Designing a minibinder against the ribosomal silencing factor RsfS

The binder covers a surface of Fructilactobacillus RsfS made of several strands, a helical stretch and neighbouring loops, where hydrophobic and aromatic side chains lie alongside charged ones.

Target sequence: MDNQEILQIIVKAADERRAHDIEVLKIENLSVMGRYFVIMDASSERQVKAISNNIIDHLNENHVKIIHLEGKDNAKWILIDLGDVIVHVFTSETREFYNLEKLWADAIVEDISDWITED

Starting binder, 64 residues: MSAREFAEKLAELLLKMIQGPDPPPESIIEMVYNQLERYAEASSDDEELRRVLRIIRREIEERR

This is the structural model for those sequences.
């Protein structure tokens, strides 16, 4: 399964649970961590867990291997490592504090508008 | 952004994680540190980056 198909699964699953400000950053050339970061937030730890669990369920249904899953205990920052794709699910306060996407300001922001439902 | 500037900003992120009021789990800190360390190995000429990594590693160990 290629990265675009994996990204679509993640974004649709996150949008299904109303994750806020979903961004996909193409980070190749500057990192050995992977090719893409997927970054989003929610207003509470409970919602972070719910979003993360839905992403994981859809990945499993599509037989996408999860290499590492970190941060579920306190759920202020959950990291889902798929190899080429790294998913970050934050509480809104934690996202603002670390401002992870600002460090990647030169990254290409992927157009995901076709995968999310505008309300 | 240059490779060095990127590595410096990633180091700033790591210090925020270590010194912040609500640090993430150590496993997340270790994963991010390992990525910076691999980047530093690819940029072996950068003595300042290696010095910063030693400072960060010491900070991580002191929190245990």
């Amino acid at each position: 399964m290629d990265n675009q198909e994996i990204l679509q699964i993640i974004v649709k699953a996150a949008d299904e649970r109303r994750a806020h400000d979903i961004e996909v950053l193409k980070i190749e050339n500057l990192s050995v961590m992977g090719r893409y970061f997927v970054i989003m937030d929610a207003s509470s730890e409970r919602q972070v867990k719910a979003i993360s669990n839905n992403i994981i369920d859809h990945l499993n249904e599509n037989h996408v291997k999860i290499i590492h899953l970190e941060g579920k205990d306190n759920a202020k920052w959950i990291l889902i490592d798929l190899g080429d794709v790294i998913v970050h699910v934050f509480t809104s306060e934690t996202r603002e504090f670390y401002n992870l996407e600002k460090l990647w300001a030169d990254a290409i922001v992927e157009d995901i508008s076709d995968w999310i439902t505008e309300d | 952004m240059s490779a060095r500037e990127f590595a410096e900003k990633l180091a700033e992120l790591l210090l925020k994680m270590i010194q912040g009021p609500d640090p993430p789990p150590e496993s997340i800190i270790e994963m991010v540190y390992n990525q910076l360390e691999r980047y530093a190995e690819a940029s072996s000429d950068d003595e300042e980056l290696r010095r910063v990594l030693r400072i960060i590693r010491r900070e991580i160990e002191e929190r245990r």

At the start, binder helix 1 lies against target Y98, L103 and W104, the following loop reaches target K76, W77 and F97, and helix 2 crosses target H68, E70, L79 and D81. All structures and binding changes here are computed, and none has been checked by experiment. Each candidate is made from the current lead, initially the starting binder, and compared with it.

1. What do K9F + K16M do in helix 1? Prediction: The pair weakens binding. K9 rests on target L103, while K16 lies against target Y98 and hydrogen-bonds to the backbone of target F97. Methionine's side chain cannot donate that bond, but the candidate has no reliable pose, so the cause is uncertain.

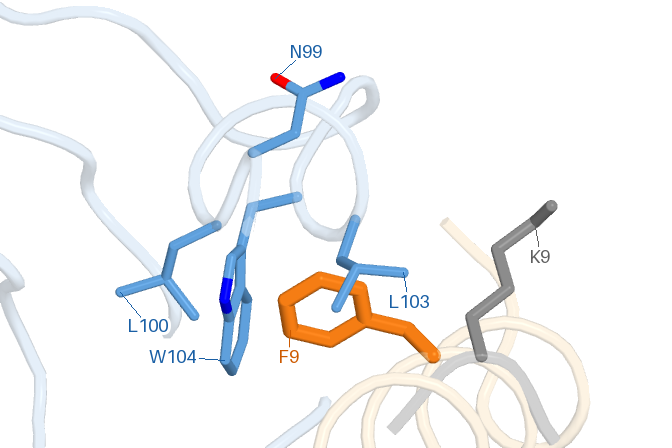
K9F laid onto the earlier pose near target L100, L103 and W104, with the old side chain gray, the new one orange and target residues blue. Each close-up shows one of several predicted models, with close polar atoms joined by dashes; only those that persist from model to model count as bonds in the text.

2. How does Y39F in helix 2 fare? Prediction: Binding stays about the same. With or without its hydroxyl, the ring only grazes target L30, which suggests a minor role. The substitution is not kept.

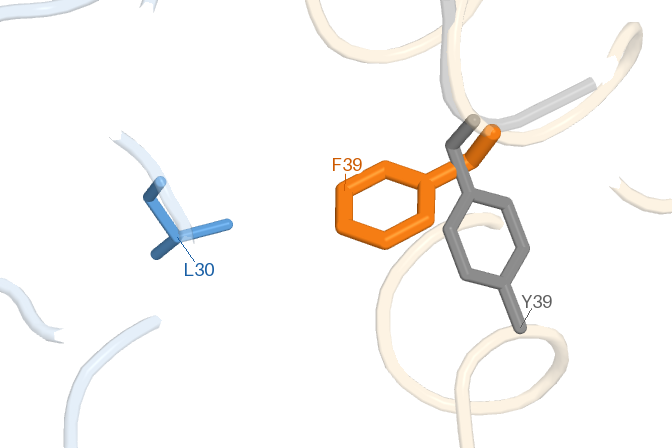
Y39F beside target L30, with the old binder laid onto the new pose.

3. What follows from reversing a loop charge with D22K? Prediction: There is little change in binding, and D22 stays. The salt bridge to target K76 disappears, while the backbone of K22 hydrogen-bonds to target Y98, perhaps offsetting the loss.

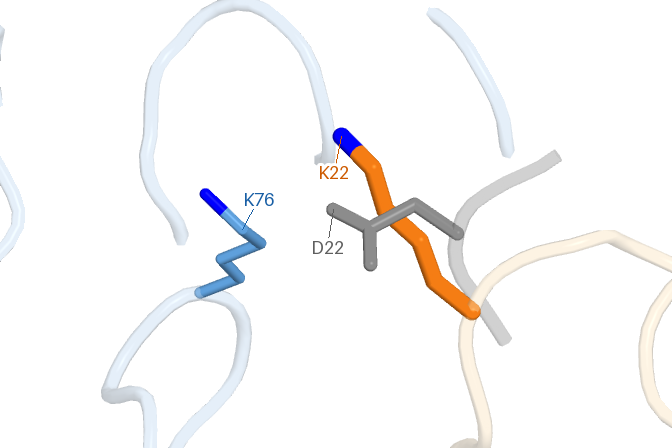
D22K beside target K76.

4. What does M31R do in helix 2? Prediction: It strengthens binding. Methionine lies against target H68, L79 and D81. Arginine instead forms a salt bridge with D81 and meets target M33, hydrogen-bonding to its backbone, while binder P25 settles against target E70, W77 and L79. A long, positive hydrogen-bond donor seems to suit this acidic spot. M31R is carried forward.

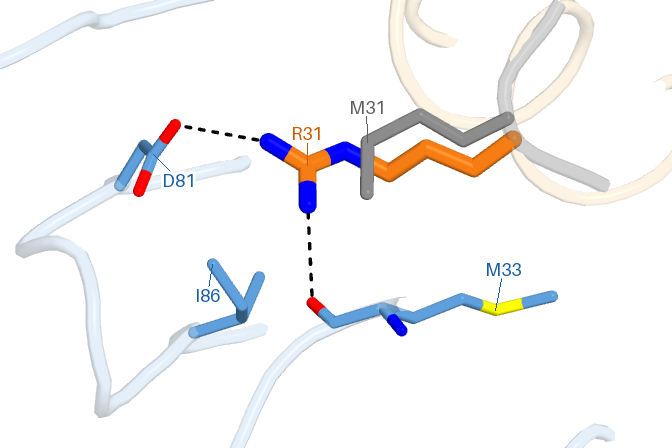
M31R near target M33, D81 and I86, with the old binder laid onto the new pose.

5. What about I28F, also in helix 2? Prediction: Binding strengthens. Isoleucine touches target W77 and L79; phenylalanine keeps both and adds target M33, F37, H88 and L100. The larger ring probably fills a mostly hydrophobic hollow that isoleucine leaves partly empty. I28F joins the current lead.

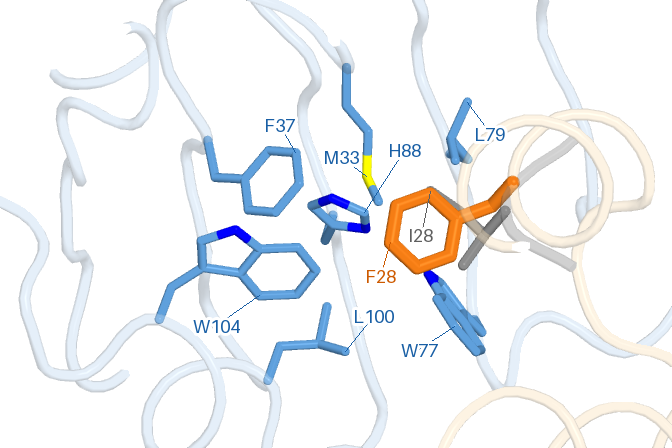
I28F among target M33, F37, W77, L79, H88 and L100.

6. How do L10V + R31W, one in each interface helix, fare? Prediction: Together they weaken binding greatly. V10 keeps the contact with target L103 but loses target W104. W31 lies against target S31, M33, F37 and W104, giving up arginine's salt bridge and hydrogen bond, and binder F28, V32 and Q35 lose touch with M33. The missing polar bonds are a plausible cause, though the two substitutions are not separated.

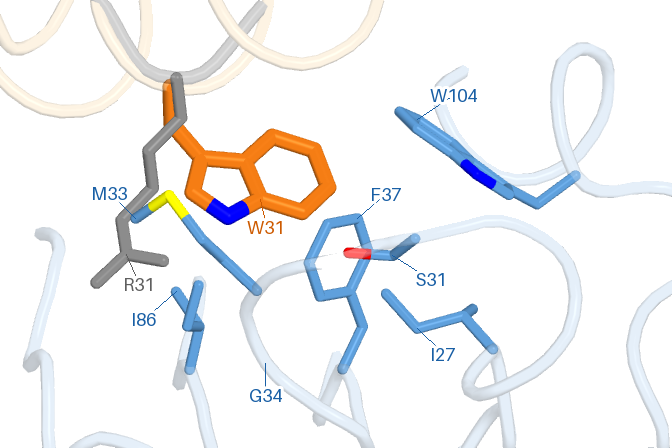
R31W near target S31, M33, F37 and W104.

7. What happens with L10F in helix 1? Prediction: Binding weakens. Like leucine, the ring touches target L103 and W104, but binder F6 loses both and binder L13 loses L103. The extra bulk may push these neighbours off the surface.

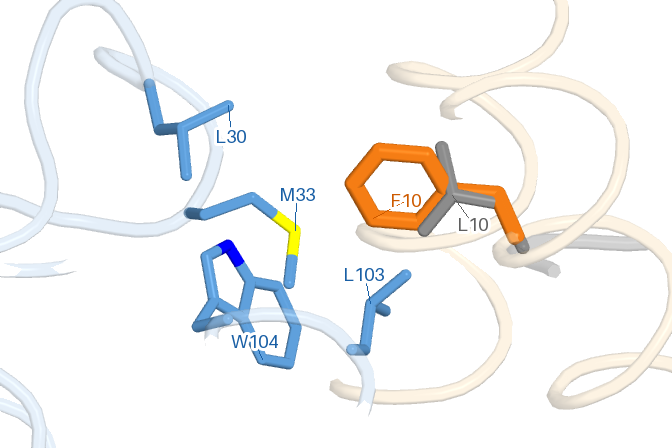
L10F near target L103 and W104.

8. What does R38L do in helix 2? Prediction: It leaves binding essentially unchanged and is not kept. Either side chain rests on target V32, so arginine's hydrocarbon stem probably supplies that contact.

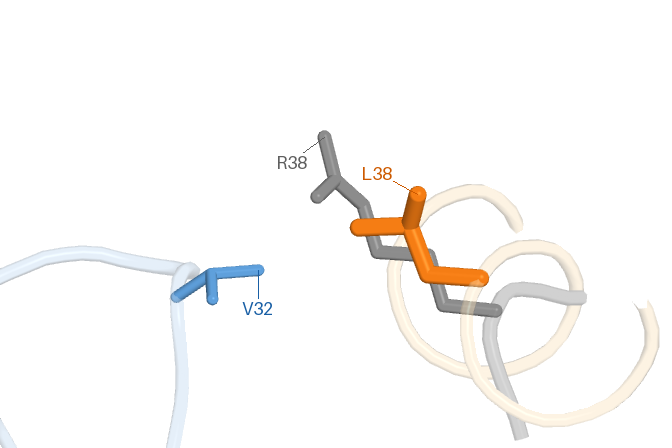
R38L beside target V32.

9. How does V32R in binder helix 2 fare? Prediction: It weakens binding sharply. The valine sits against target M33, a nonpolar setting that may have no room for a long, charged side chain. This is tentative, since the candidate cannot be placed on the target with confidence.

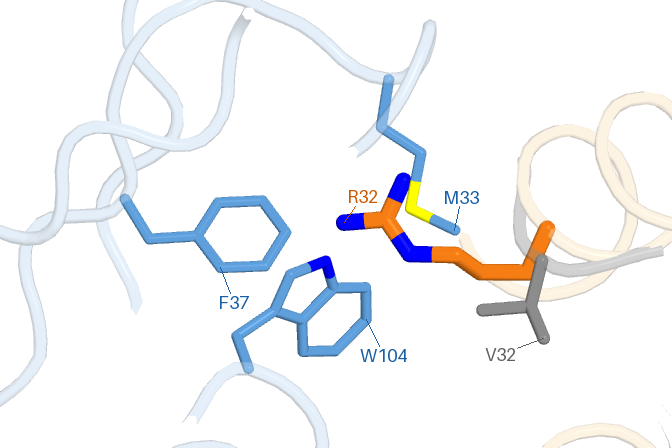
V32R laid onto the earlier pose near target M33, F37 and W104.

10. What comes of P24W in the loop? Prediction: The substitution weakens binding. Proline rests on target W77, whereas tryptophan finds no lasting partner. Binder F28 also loses target M33, although binder R31 and Q35 gain contacts. Proline's compact, rigid ring may hold the loop in a shape that fits.

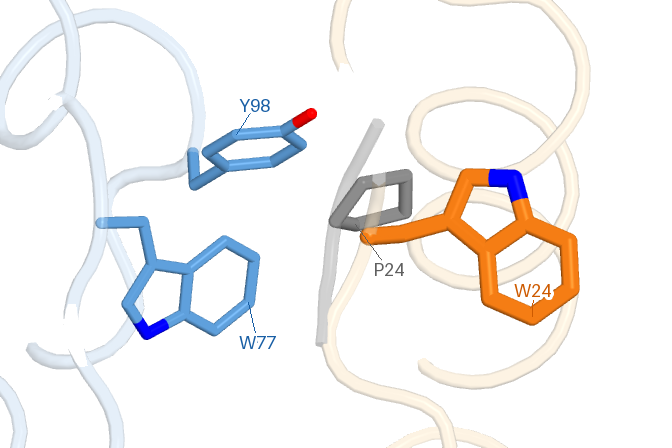
P24W near target W77 and Y98.

11. What do M17Y + V32M do in helices 1 and 2? Prediction: They weaken binding by a wide margin. Position 17 keeps target Y98 but trades target W77 for L100, and M32 only brushes target M33. Despite some new contacts elsewhere, binder M1 loses its backbone hydrogen bond to target D106. The larger side chains may shift the binder, but neither can be blamed alone.

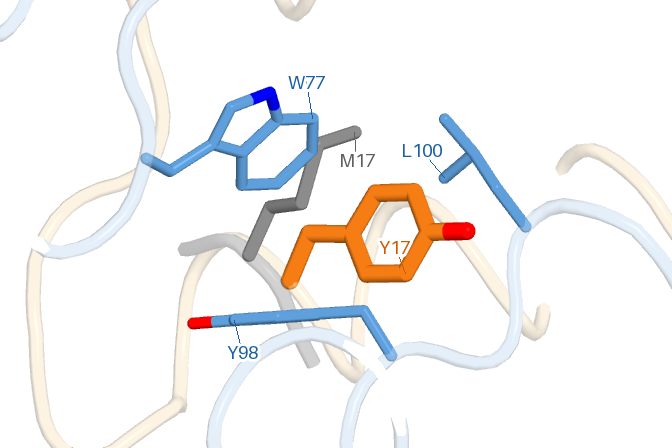
M17Y near target W77, Y98 and L100.

12. What is the effect of L10A in helix 1? Prediction: Binding holds roughly steady, and L10 stays. Alanine still touches target L103 but loses target W104, which binder F28 now reaches. Tolerance of so small a residue suggests, without proving, that R31W is the larger problem in candidate 6.

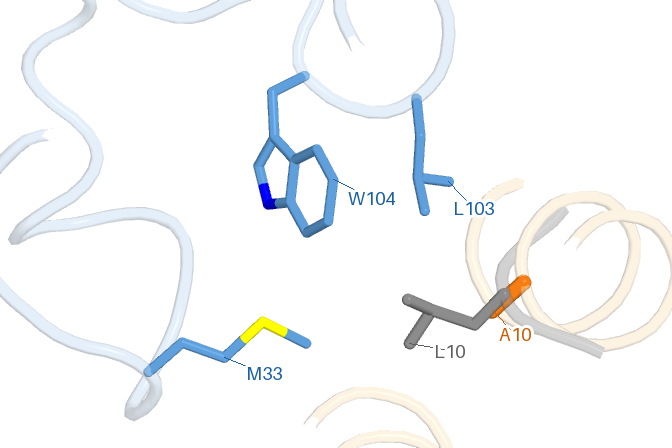
L10A near target M33, L103 and W104.

13. How do K9L + E59K, in helices 1 and 3, fare? Prediction: The pair strengthens binding. L9 keeps lysine's contact with target L103 and adds target K102, plausibly helped by the removal of a positive charge near another. Position 59 makes no stable target contact before or after, though it could act through the binder's fold or net charge. The credit cannot be divided, and both are carried forward.

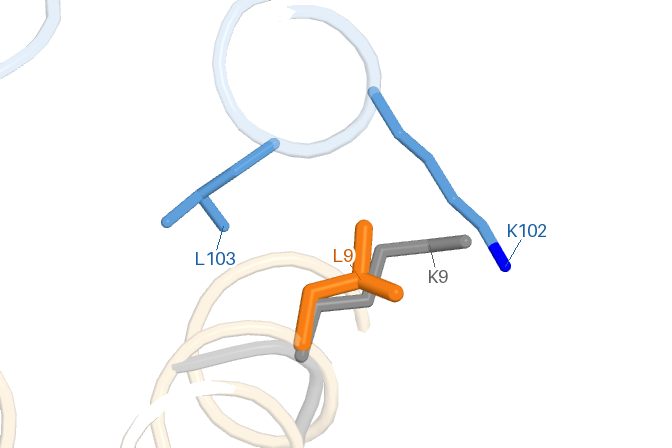
K9L beside target K102 and L103.

14. What does the charge reversal R38E do in helix 2? Prediction: Binding is about the same, and R38 stays. Glutamate only skims target V32, suggesting that arginine's closer contact contributes little.

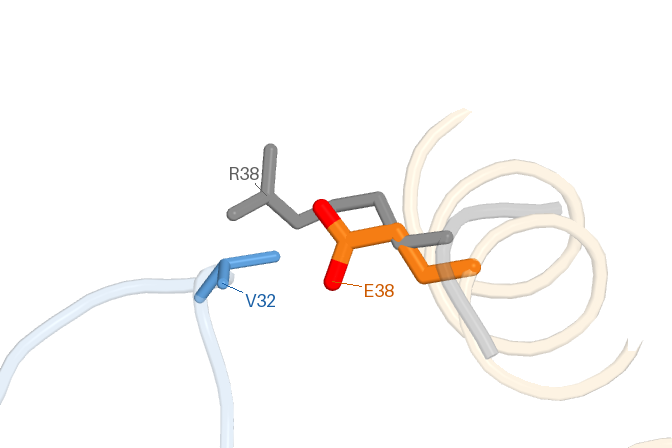
R38E beside target V32.

15. What about Q35L in helix 2? Prediction: It makes little difference to binding and is not kept. Glutamine hydrogen-bonds to target S31 and the backbone of target V32. Leucine gives up those bonds and lies against target L30, V32 and M33, apparently an even trade of polar for hydrophobic contact.

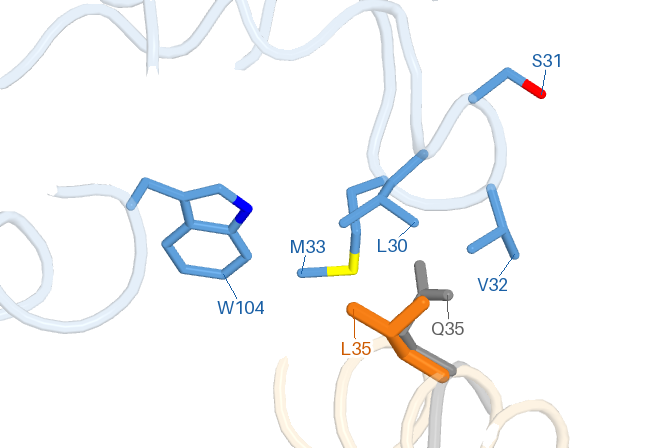
Q35L near target L30, S31, V32 and M33.

16. How does R38K in helix 2 fare? Prediction: Binding hardly moves, and the current lead stands. Lysine rests on target V32 as arginine does. With leucine and glutamate also tolerated, this position seems indifferent to charge.

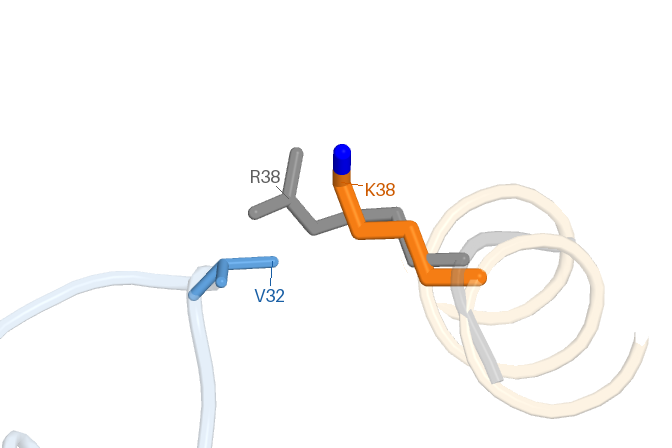
R38K beside target V32.

17. What follows from adding a hydroxyl with F28Y in helix 2? Prediction: Binding weakens greatly. Phenylalanine is surrounded by target M33, F37, W77, L79, H88 and L100, where a hydroxyl might clash or be buried without a partner. No trustworthy pose emerges to check either idea.

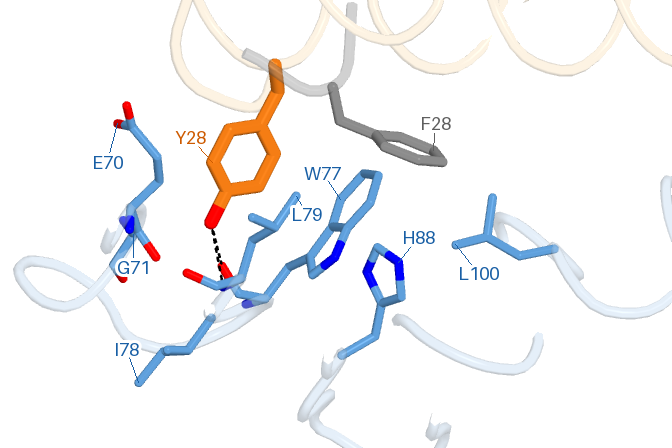
F28Y laid onto the earlier pose near target W77, L79, H88 and L100.

18. What do G20H + Y39V do in the loop and helix 2? Prediction: They strengthen binding. Glycine scarcely reaches target F97, whereas histidine lies against target F97 and Y98. V39 gives up tyrosine's faint touch on target L30. Added packing between rings is a likely explanation, although neither substitution is tested alone. Both join the current lead.

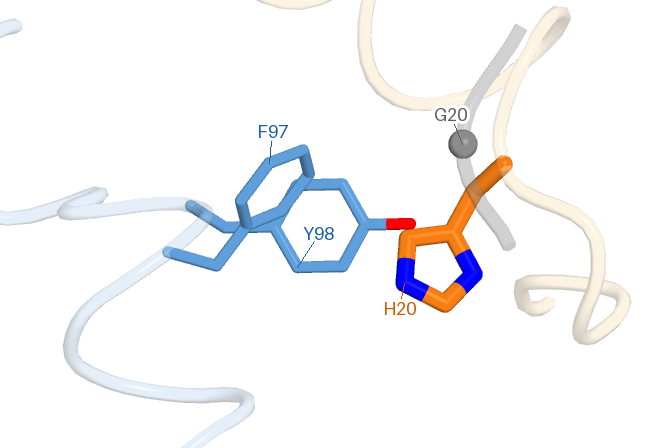
G20H beside target F97 and Y98.

19. How do L13Y + Q35V, in helices 1 and 2, fare? Prediction: The combination weakens binding. Y13 keeps target Y98 and L100 and adds target L103, while V35 touches target V32 and M33 without glutamine's hydrogen bonds. Binder M1, F6 and L9 lose target D106, L103 and K102, respectively. Since Q35L drops the same bonds at no apparent cost, crowding by tyrosine or valine's shorter reach and poorer helix propensity may be responsible.

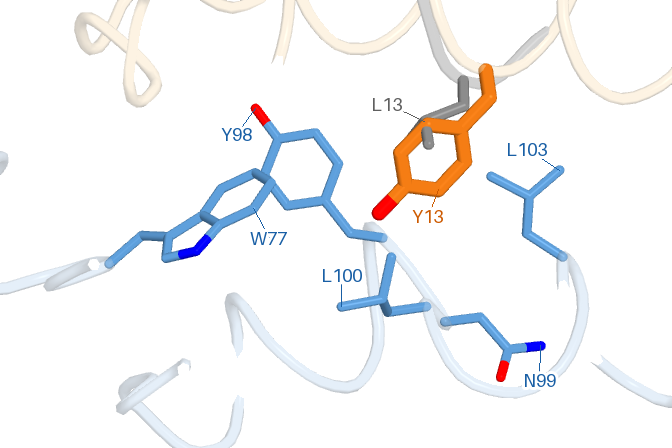
L13Y near target Y98, L100 and L103.

The best design overall is candidate 18, which carries K9L + G20H + I28F + M31R + Y39V + E59K and is predicted to bind far more strongly than the start, with a confidently modelled interface.

Final sequence: MSAREFAELLAELLLKMIQHPDPPPESFIERVYNQLERVAEASSDDEELRRVLRIIRRKIEERR

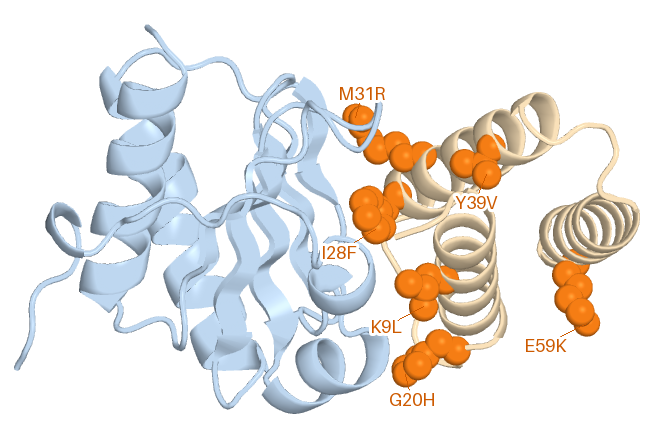
The whole final complex, with the target pale blue, the binder pale orange and side chains that differ from the start as orange spheres.

Against this target, the predictions favor phenylalanine at binder position 28, in the hollow around target F37, W77 and L79, and arginine at 31, paired with target D81. Each is supported by a single substitution. With less certainty, because each arrives with a second change, they favor leucine at 9 against target K102 and L103, and histidine at 20 against target F97 and Y98. They also favor keeping binder P24 on target W77, a compact valine at 32 on target M33, and probably binder L13, K16 and M17 around target Y98.

Binder position 35 accepts glutamine or leucine, 10 accepts leucine or alanine, and 38 tolerates either charge or none. The predictions argue against a hydroxyl on the ring at 28, arginine at 32, and bulky aromatic side chains at 10 or 24.